# Designing a minibinder against an Hsp20/alpha crystallin family protein

How does a small helical protein hold a surface that mixes oily side chains, charged groups and exposed backbone? Nonpolar groups favor burial, while polar groups need a partner to replace the water they lose. That was the problem posed by our target, an Hsp20/alpha crystallin family protein from Acidimicrobiia, at a site spanning helix, strands and loops.

The target sequence: MSTSNEDVTRATAATEAEMAPQPVPINVYEASEALVVVAPLPAVTAADVQVEVHAGPPATLRFWAHVRSSGNRQYLVHEWEYGGYERQFELPDGFGGAVEATLNNGQLVVRVLRGEPVDATVTPS

The starting 65-residue minibinder: GELTPKERVELAYFRIYDDFKKSQGRPDMSEKEFFEALGPEKKRKLKRFLKNSKKLVKKAEKANQ

Predicted structure:
């Protein structure tokens, strides 16, 4: 069923989705000394990326990348934007004491060390 | 109650703007800076939305009378 109000709701929802930061998929596993988070962040440099621990409670990890300009291309298919990535999630108990990050070949690797959570922000190396 | 059609469009714009500021670590970003920072594709899409939404709101307000 479609009404004029539903048309407004549909247009606003579609636009909010198009404008949202791009969530990226992650893999997360525990190593002996750290929680390891791996994410694809294509087409950005380390300087474009911030990795944050927020002590909370609850303690969370967030990373995000600046939007990158891609010029005035007219795409035939346009399923993703360069940059503007964002992901946030709650840290398991026992992690958050420090954070390290690297970005190589479009792969962000974050190591969140064990310990009492502290607020921290790093740029990947 | 329920938001009017105009209020729904305004709220969507504000959410887009506020979420963008947060995502870029710039809570003090002005609207001018926001449009400049979006990049050309998203800027065009947002401007197109704002233009088209005026027509949709008019249609919805007329239908609700």
């Amino acid at each position: 069923m479609s009404t004029s109000n539903e048309d407004v709701t549909r247009a606003t929802a579609a636009t909010e989705a198009e404008m949202a930061p791009q969530p990226v998929p992650i893999n997360v596993y525990e190593a002996s000394e750290a929680l390891v988070v791996v994410a694809p962040l294509p087409a950005v440099t380390a300087a474009d990326v911030q990795v944050e621990v927020h002590a909370g409670p609850p303690a969370t990890l967030r990373f995000w990348a600046h939007v990158r300009s891609s010029g005035n291309r007219q795409y035939l298919v346009h399923e993703w934007e360069y940059g503007g990535y964002e992901r946030q999630f709650e840290l398991p108990d026992g992690f958050g004491g420090a954070v390290e990050a690297t970005l190589n070949n479009g792969q962000l690797v974050v190591r969140v060390l064990r310990g009492e959570p502290v607020d921290a922000t790093v740029t990947p190396s | 109650g329920e938001l009017t059609p105009k209020e729904r469009v305004e709220l969507a714009y504000f959410r887009i703007y506020d979420d963008f500021k947060k995502s870029q670590g710039r809570p003090d970003m002005s609207e001018k800076e926001f449009f400049e920072a979006l990049g050309p594709e998203k800027k065009r899409k947002l401007k197109r939305f704002l233009k088209n939404s005026k027509k949709l709101v008019k249609k919805a307000e007329k239908a609700n009378q």

Every structure and binding effect described here was predicted by computation; none was measured. Target residues are labelled as such, and all others belong to the binder.

At the start, Pro5, Ala12 and Ile16 in the binder's first helix lay along the target's helical stretch, and Arg15 formed a salt bridge with target Glu16. Farther along, Phe20 met target Val67, Ser23 met target Pro21, and Gln24 hydrogen-bonded to target His66 and the backbone of target Val67. The binder's third helix supplied a second row of contacts, from Glu41 to Asn64.

1. The first candidate had tyrosine in place of Ala12 and aspartate in place of Pro40, and it was predicted to diminish binding greatly. Ala12 had nestled against target Thr12 and Glu16, whereas Pro40 only grazed a target loop. No reliable bound arrangement emerged. The aromatic ring may have been too large for alanine's space, but the two edits could not be judged separately.

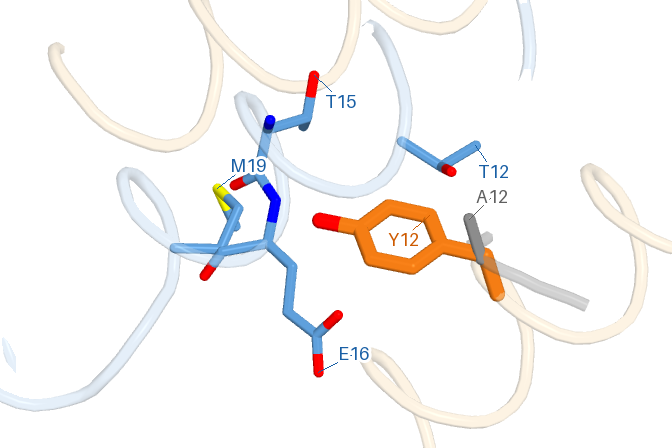
Tyrosine in place of Ala12 near target Thr12, Thr15, Glu16 and Met19, with the old side chain gray, the new one orange and target residues blue. Dashes in these pictures mark polar contacts in a single prediction; a bond that most other predictions lack is treated as absent in the text.

2. Tyrosine in place of Arg15, with leucine in place of Lys59, brought a large predicted loss. Arg15 had paired with target Glu16, while Lys59 merely brushed target Ser4 and Asp7. The new complex was too uncertain to interpret. Since tyrosine cannot form a salt bridge, the missing charge at position 15 was a reasonable suspect.

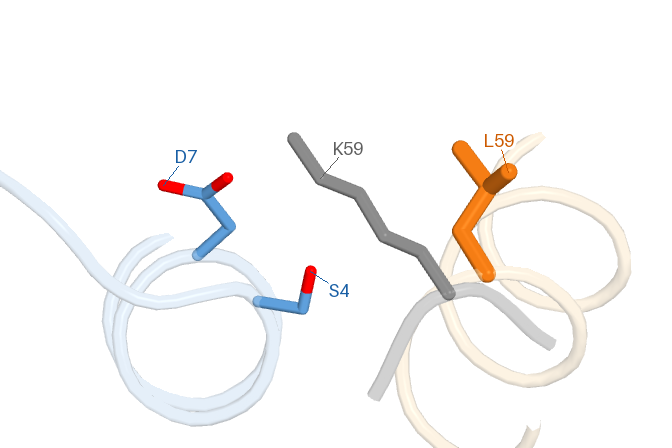
Leucine in place of Lys59, with target Ser4 and Asp7.

3. With leucine in place of Gln24 and isoleucine in place of Leu56, the candidate underperformed in silico. Gln24 had hydrogen-bonded to target His66 and Val67, and Leu56 had only skimmed the target helix. The binder could not be placed with confidence. Losing glutamine's amide, which both donates and accepts hydrogen bonds, may have contributed.

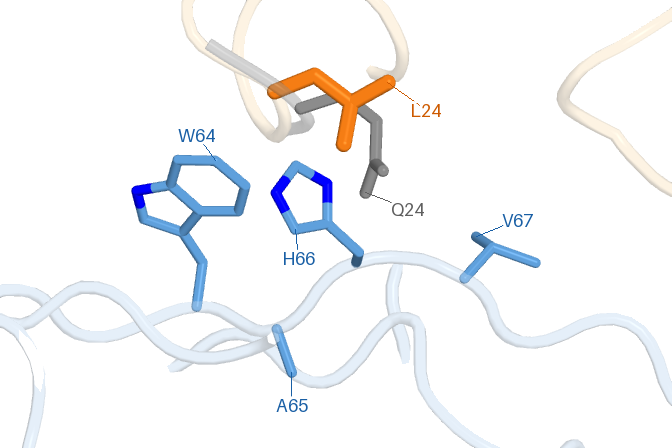
Leucine in place of Gln24, overlaid on the earlier design's pose, with target Trp64, Ala65, His66 and Val67.

4. Histidine in place of Pro5, together with arginine in place of Lys59, was predicted to be harmful. Proline's nonpolar ring had rested on target Val8, and the more polar histidine perhaps suited that neighbor less well. Without a trustworthy model of the complex, neither edit could be blamed.

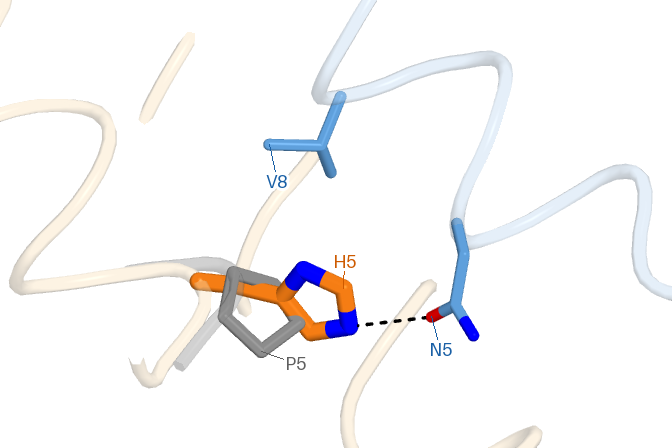
Histidine in place of Pro5, with target Asn5 and Val8.

5. A single edit, methionine in place of Arg8, gave a predicted loss. Arginine had made only glancing contact with the target helix, whereas methionine settled against target Val8, so the local contacts did not explain the result. Elsewhere, Glu41 came close to target Glu81, a pairing of negative charges that may have carried a cost.

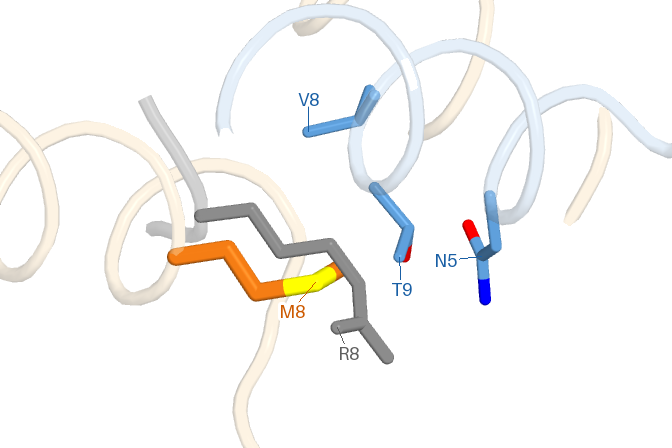
Methionine in place of Arg8, with target Asn5, Val8 and Thr9.

6. Proline in place of Gly39, with serine in place of Glu41, was predicted to boost binding. The loop glycine had lacked a steady partner, but proline lay against target Val67 and Glu81. Position 41 exchanged contact with target His78 for a hydrogen bond to target Glu81, and Gln24 gained packing against target Val67. Proline may have steadied the loop, while serine offered a neutral donor to an acidic neighbor. Their shares were unresolved, and both edits entered the running best.

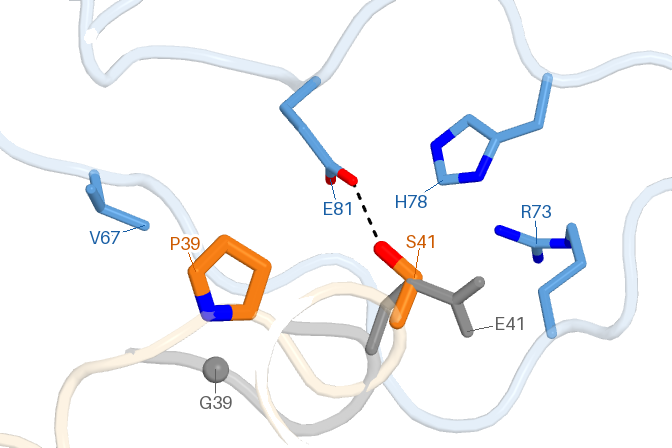
Proline in place of Gly39 and serine in place of Glu41, with target Val67, Arg73, His78 and Glu81.

7. Next came tyrosine in place of Arg15 and tryptophan in place of Ser23, which underperformed the running best by a wide margin in silico. Tyr15 lost the salt bridge to target Glu16 and found no lasting substitute. Trp23 kept target Pro21 and reached target Val67, but Gln24 lost its hold on that valine, and Lys22 lost its backbone hydrogen bond to target Arg62. The missing charge, crowding by the indole ring, or both could have been responsible.

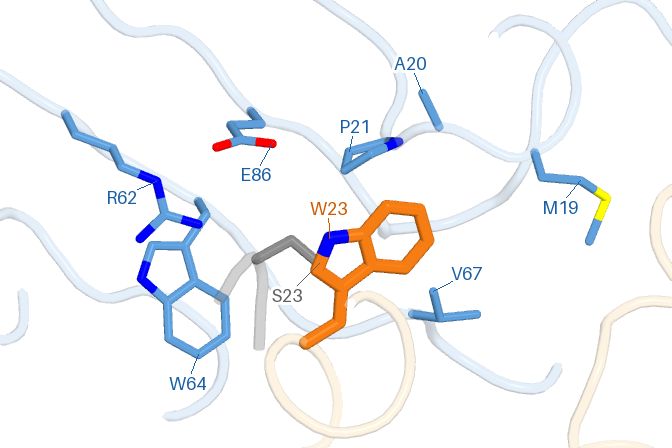
Tryptophan in place of Ser23, with target residues including Pro21, Arg62, Trp64 and Val67.

8. Aspartate in place of Gln24 and glutamate in place of Lys42 were together predicted to be very harmful. Gln24 had bonded to the backbone of target Ala65 and Val67. Lys42 had lain against target Met19 and Glu81 while bonding to the backbone of target Ala20. No dependable complex was obtained. Both edits replaced side-chain hydrogen-bond donors with carboxylates, and Glu42 would plausibly also repel target Glu81.

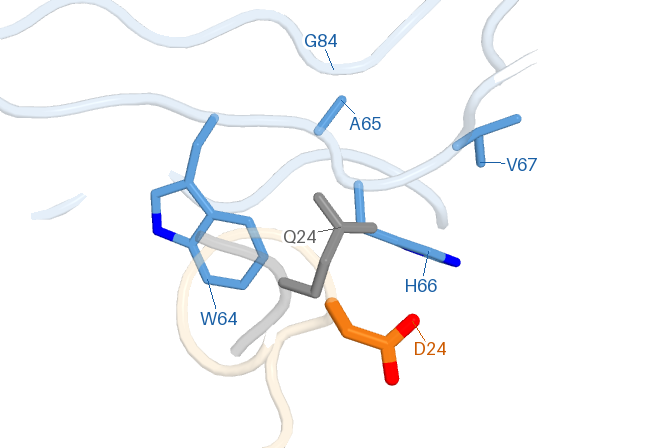
Aspartate in place of Gln24, with target Trp64, Ala65, His66, Val67 and Gly84.

9. Leucine in place of Ala12, on its own, produced a large predicted loss. Leucine retained alanine's contacts with target Thr12 and Glu16 and added target Thr15. However, Ile16 came away from target Thr15 and Glu16, and Arg8 from target Val8. The larger side chain probably acted as a wedge between the helices, gaining contact at its neighbors' expense. That reading also fitted the earlier tyrosine at this position.

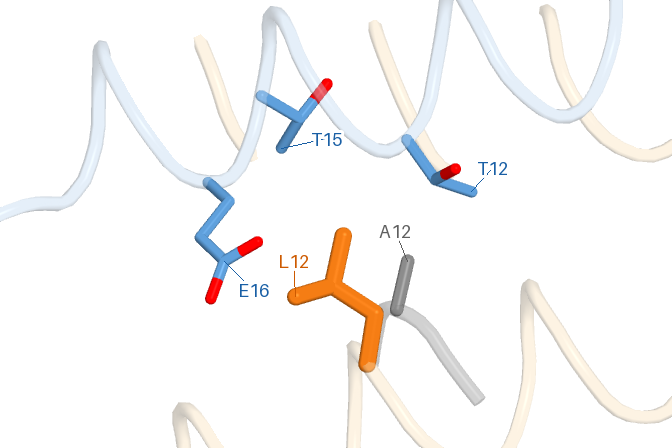
Leucine in place of Ala12, with target Thr12, Thr15 and Glu16.

10. Methionine in place of Arg8, now with phenylalanine in place of Ala60, was predicted to be harmless but of no clear benefit. Met8 kept target Val8 and added target Asn5. Phe60 touched target Ser4 as alanine had, while Asn64 lost its hydrogen bond to target Asn5. Small gains and losses may have cancelled, and neither edit was kept.

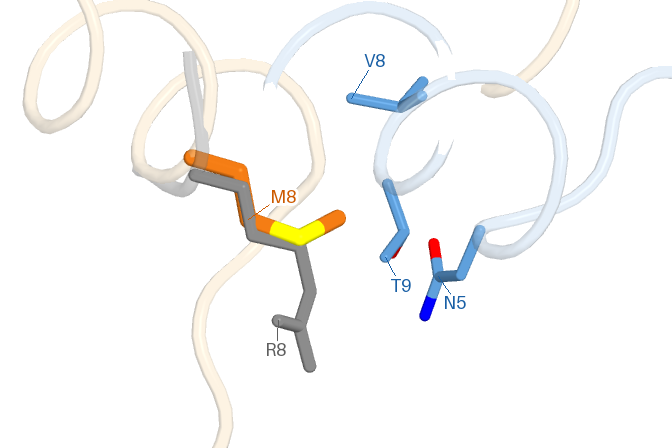
Methionine in place of Arg8, beside target Asn5, Val8 and Thr9.

11. The candidate with glutamine in place of Pro5 and valine in place of Phe20 underperformed in silico. Gln5 preserved contact with target Val8 and reached target Asn5, but Val20 lost the contact that phenylalanine had made with target Val67. Gln24 also stopped packing against target His66. Valine was perhaps too short for the job, although a cost from Gln5 remained possible.

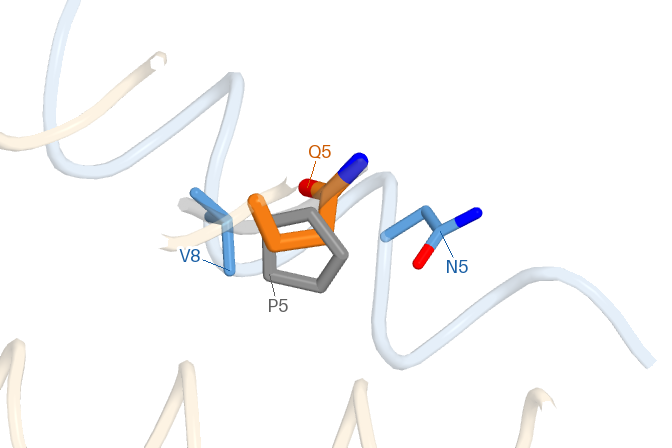
Glutamine in place of Pro5, with target Asn5 and Val8.

12. Serine in place of Pro39, with aspartate in place of Asn64, was predicted to diminish binding sharply. Serine gave up proline's contact with target Val67 and scarcely reached target Glu81, while Asp64 lost the hydrogen bond to target Asn5. Phe20, Lys22 and Gln24 lost contacts too. A looser binder loop might have unsettled that whole region, but the edits were not tested apart.

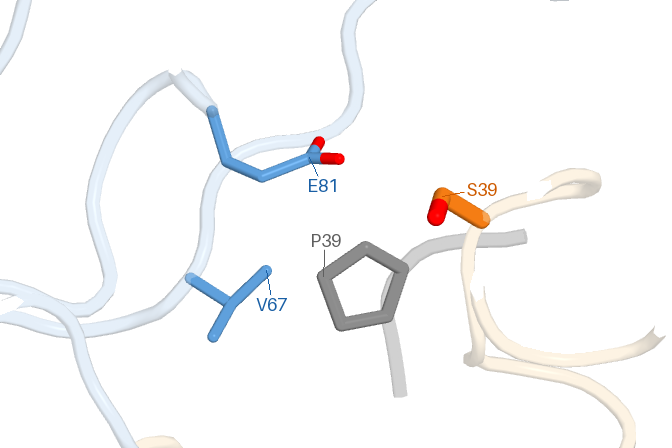
Serine in place of Pro39, with target Val67 and Glu81.

13. Lysine in place of Asp19, on its own, produced a predicted gain. Both side chains only brushed target Pro21, so direct contact explained little, though Arg15 now packed against its salt-bridge partner, target Glu16. A positive charge may have better suited a site with several glutamates. Lys19 joined the running best.

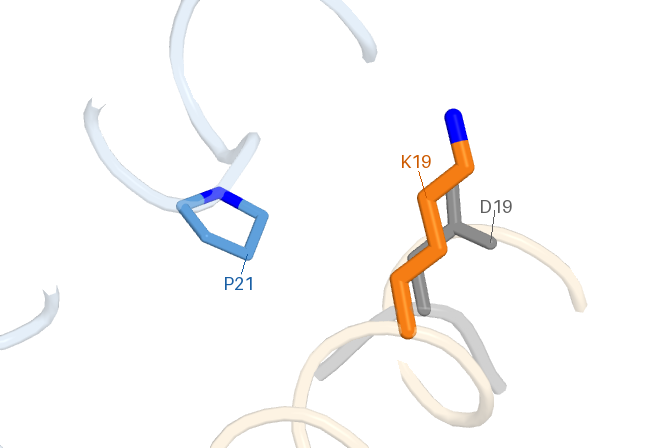
Lysine in place of Asp19, with target Pro21.

14. With tyrosine in place of Phe14 and isoleucine in place of Ser23, the candidate outperformed the running best in silico. Neither aromatic residue at position 14 made steady contact. Where serine had met only target Pro21, isoleucine also reached target Trp64, His66 and Glu86. Lys19 gained a salt bridge to target Glu86, and Gln24 a backbone hydrogen bond to target His66, although hydrogen bonds to target Arg62, Ala65 and Asn72 disappeared. A branched hydrocarbon plausibly suited this cluster of rings, but its effect was not isolated. Both edits were carried forward.

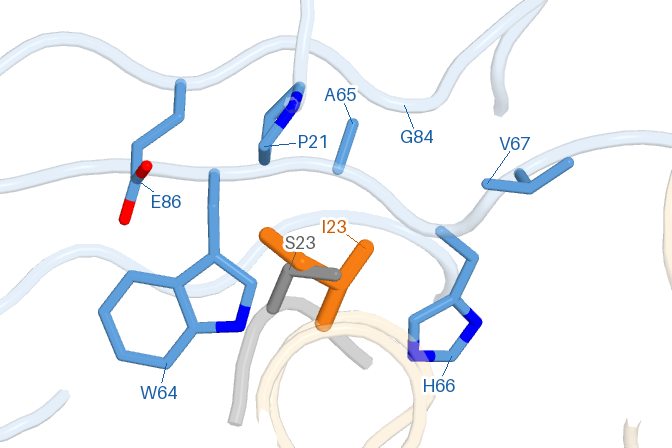
Isoleucine in place of Ser23, with target residues including Pro21, Trp64, His66 and Glu86.

15. Arginine in place of Ile23 was predicted to be very harmful. Of isoleucine's partners, only target Pro21 remained, and Lys19 lost both that proline and its salt bridge to target Glu86. Despite the nearby acid, this position appeared to call for compact nonpolar bulk, which a long, charged side chain could not supply.

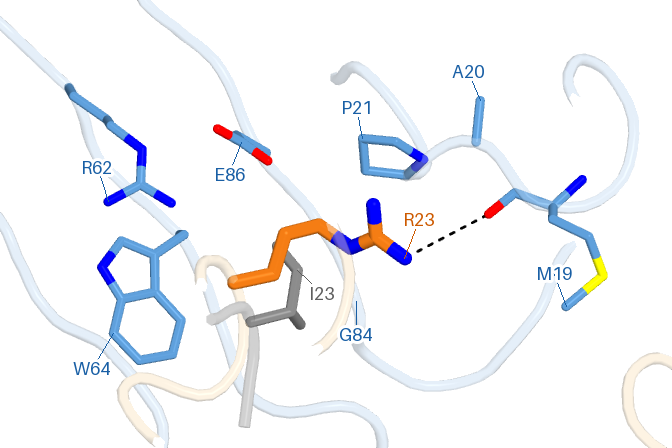
Arginine in place of Ile23, with target residues including Pro21, Arg62, Trp64 and Glu86.

16. Proline in place of Lys22, with glutamate in place of Lys59, led to a large predicted loss. Both positions had only marginal target contact before and after. Yet Lys19 and Ile23 lost target Glu86, and Gln24 stopped packing against target Val67. Proline lacks the backbone hydrogen that a regular helix needs, so it may have distorted this segment. Glu59 could also have been unwelcome near target Asp7.

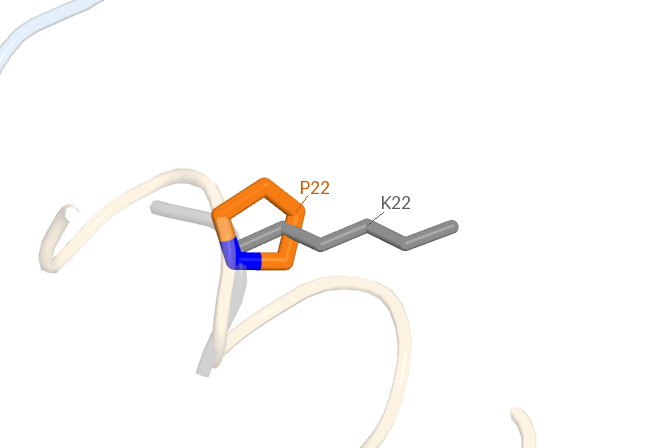
Proline in place of Lys22, with no target residue near enough to be drawn.

17. Tyrosine in place of Lys19 was predicted to diminish binding greatly. The ring kept contact with target Pro21, but the salt bridge to target Glu86 vanished and Ile23 slipped off target His66. Lysine had sat near the positive target Arg62, and relieving that repulsion evidently did not compensate. With both aspartate and tyrosine faring worse than lysine, positive charge seemed to be what mattered here.

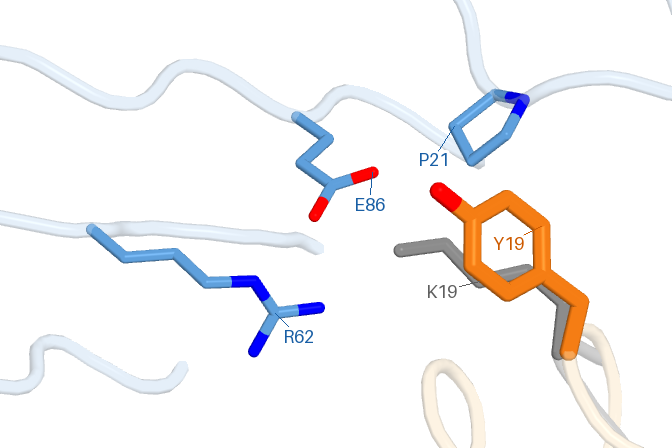
Tyrosine in place of Lys19, with target Pro21, Arg62 and Glu86.

18. Arginine in place of Leu56 underperformed in silico. Leucine had lightly touched target Asp7, Val8 and Ala11, whereas arginine made firmer contact with target Ala11. Far from the edit, Ile23 gained target Gly84 but lost target His66 and Glu86. A shift of the whole binder might account for this, since the local contacts did not.

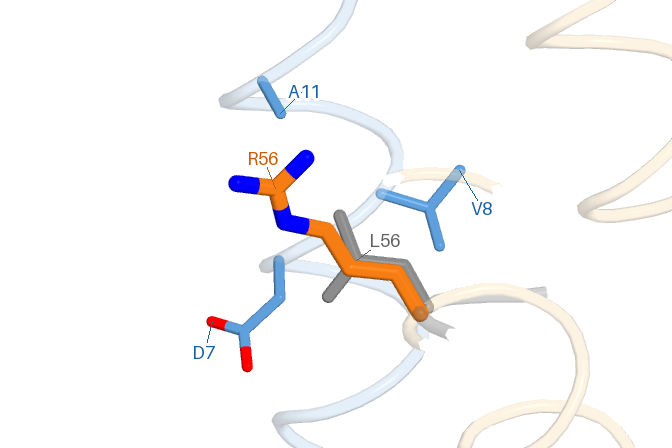
Arginine in place of Leu56, with target Asp7, Val8 and Ala11.

The overall best was candidate 14, with this sequence: GELTPKERVELAYYRIYDKFKKIQGRPDMSEKEFFEALPPSKKRKLKRFLKNSKKLVKKAEKANQ

It carried tyrosine in place of Phe14, lysine in place of Asp19, isoleucine in place of Ser23, proline in place of Gly39 and serine in place of Glu41. Together they gave a large predicted gain over the start, with a confidently modelled interface.

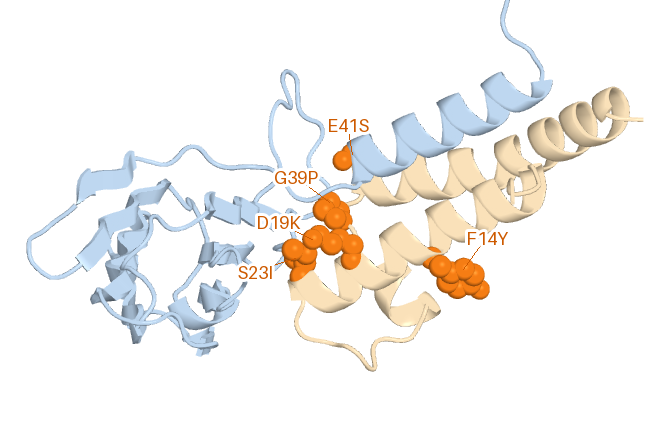
The whole final complex, with the target pale blue, the binder pale orange and the side chains that differ from the start as orange spheres.

So what did this target want from a binder? Along the target helix, the predictions favored a small side chain at position 12, leaving room for Ile16 to pack, and they favored designs that kept Arg15 opposite target Glu16. Pro5 and Phe49 supplied further nonpolar contact, although Phe49, like Ile16, was never varied.

Around target Pro21 and the neighboring strands, they favored a positive lysine at position 19 for target Glu86 and a branched, nonpolar isoleucine at position 23. On the weaker evidence of paired edits, they also favored Phe20 and Pro39 against target Val67, a neutral amide at position 24 for the target backbone, and Ser41 and Lys42 beside target Glu81.

The predictions argued most directly against enlarging position 12, removing the positive charge at position 19, or putting arginine at position 23 or 56. More tentatively, they disfavored acids facing target Glu81 and proline at position 22 within the first helix. An extra contact at the edited residue was no guarantee of a predicted gain, so each side chain was best judged by what happened to the rest of the interface as well.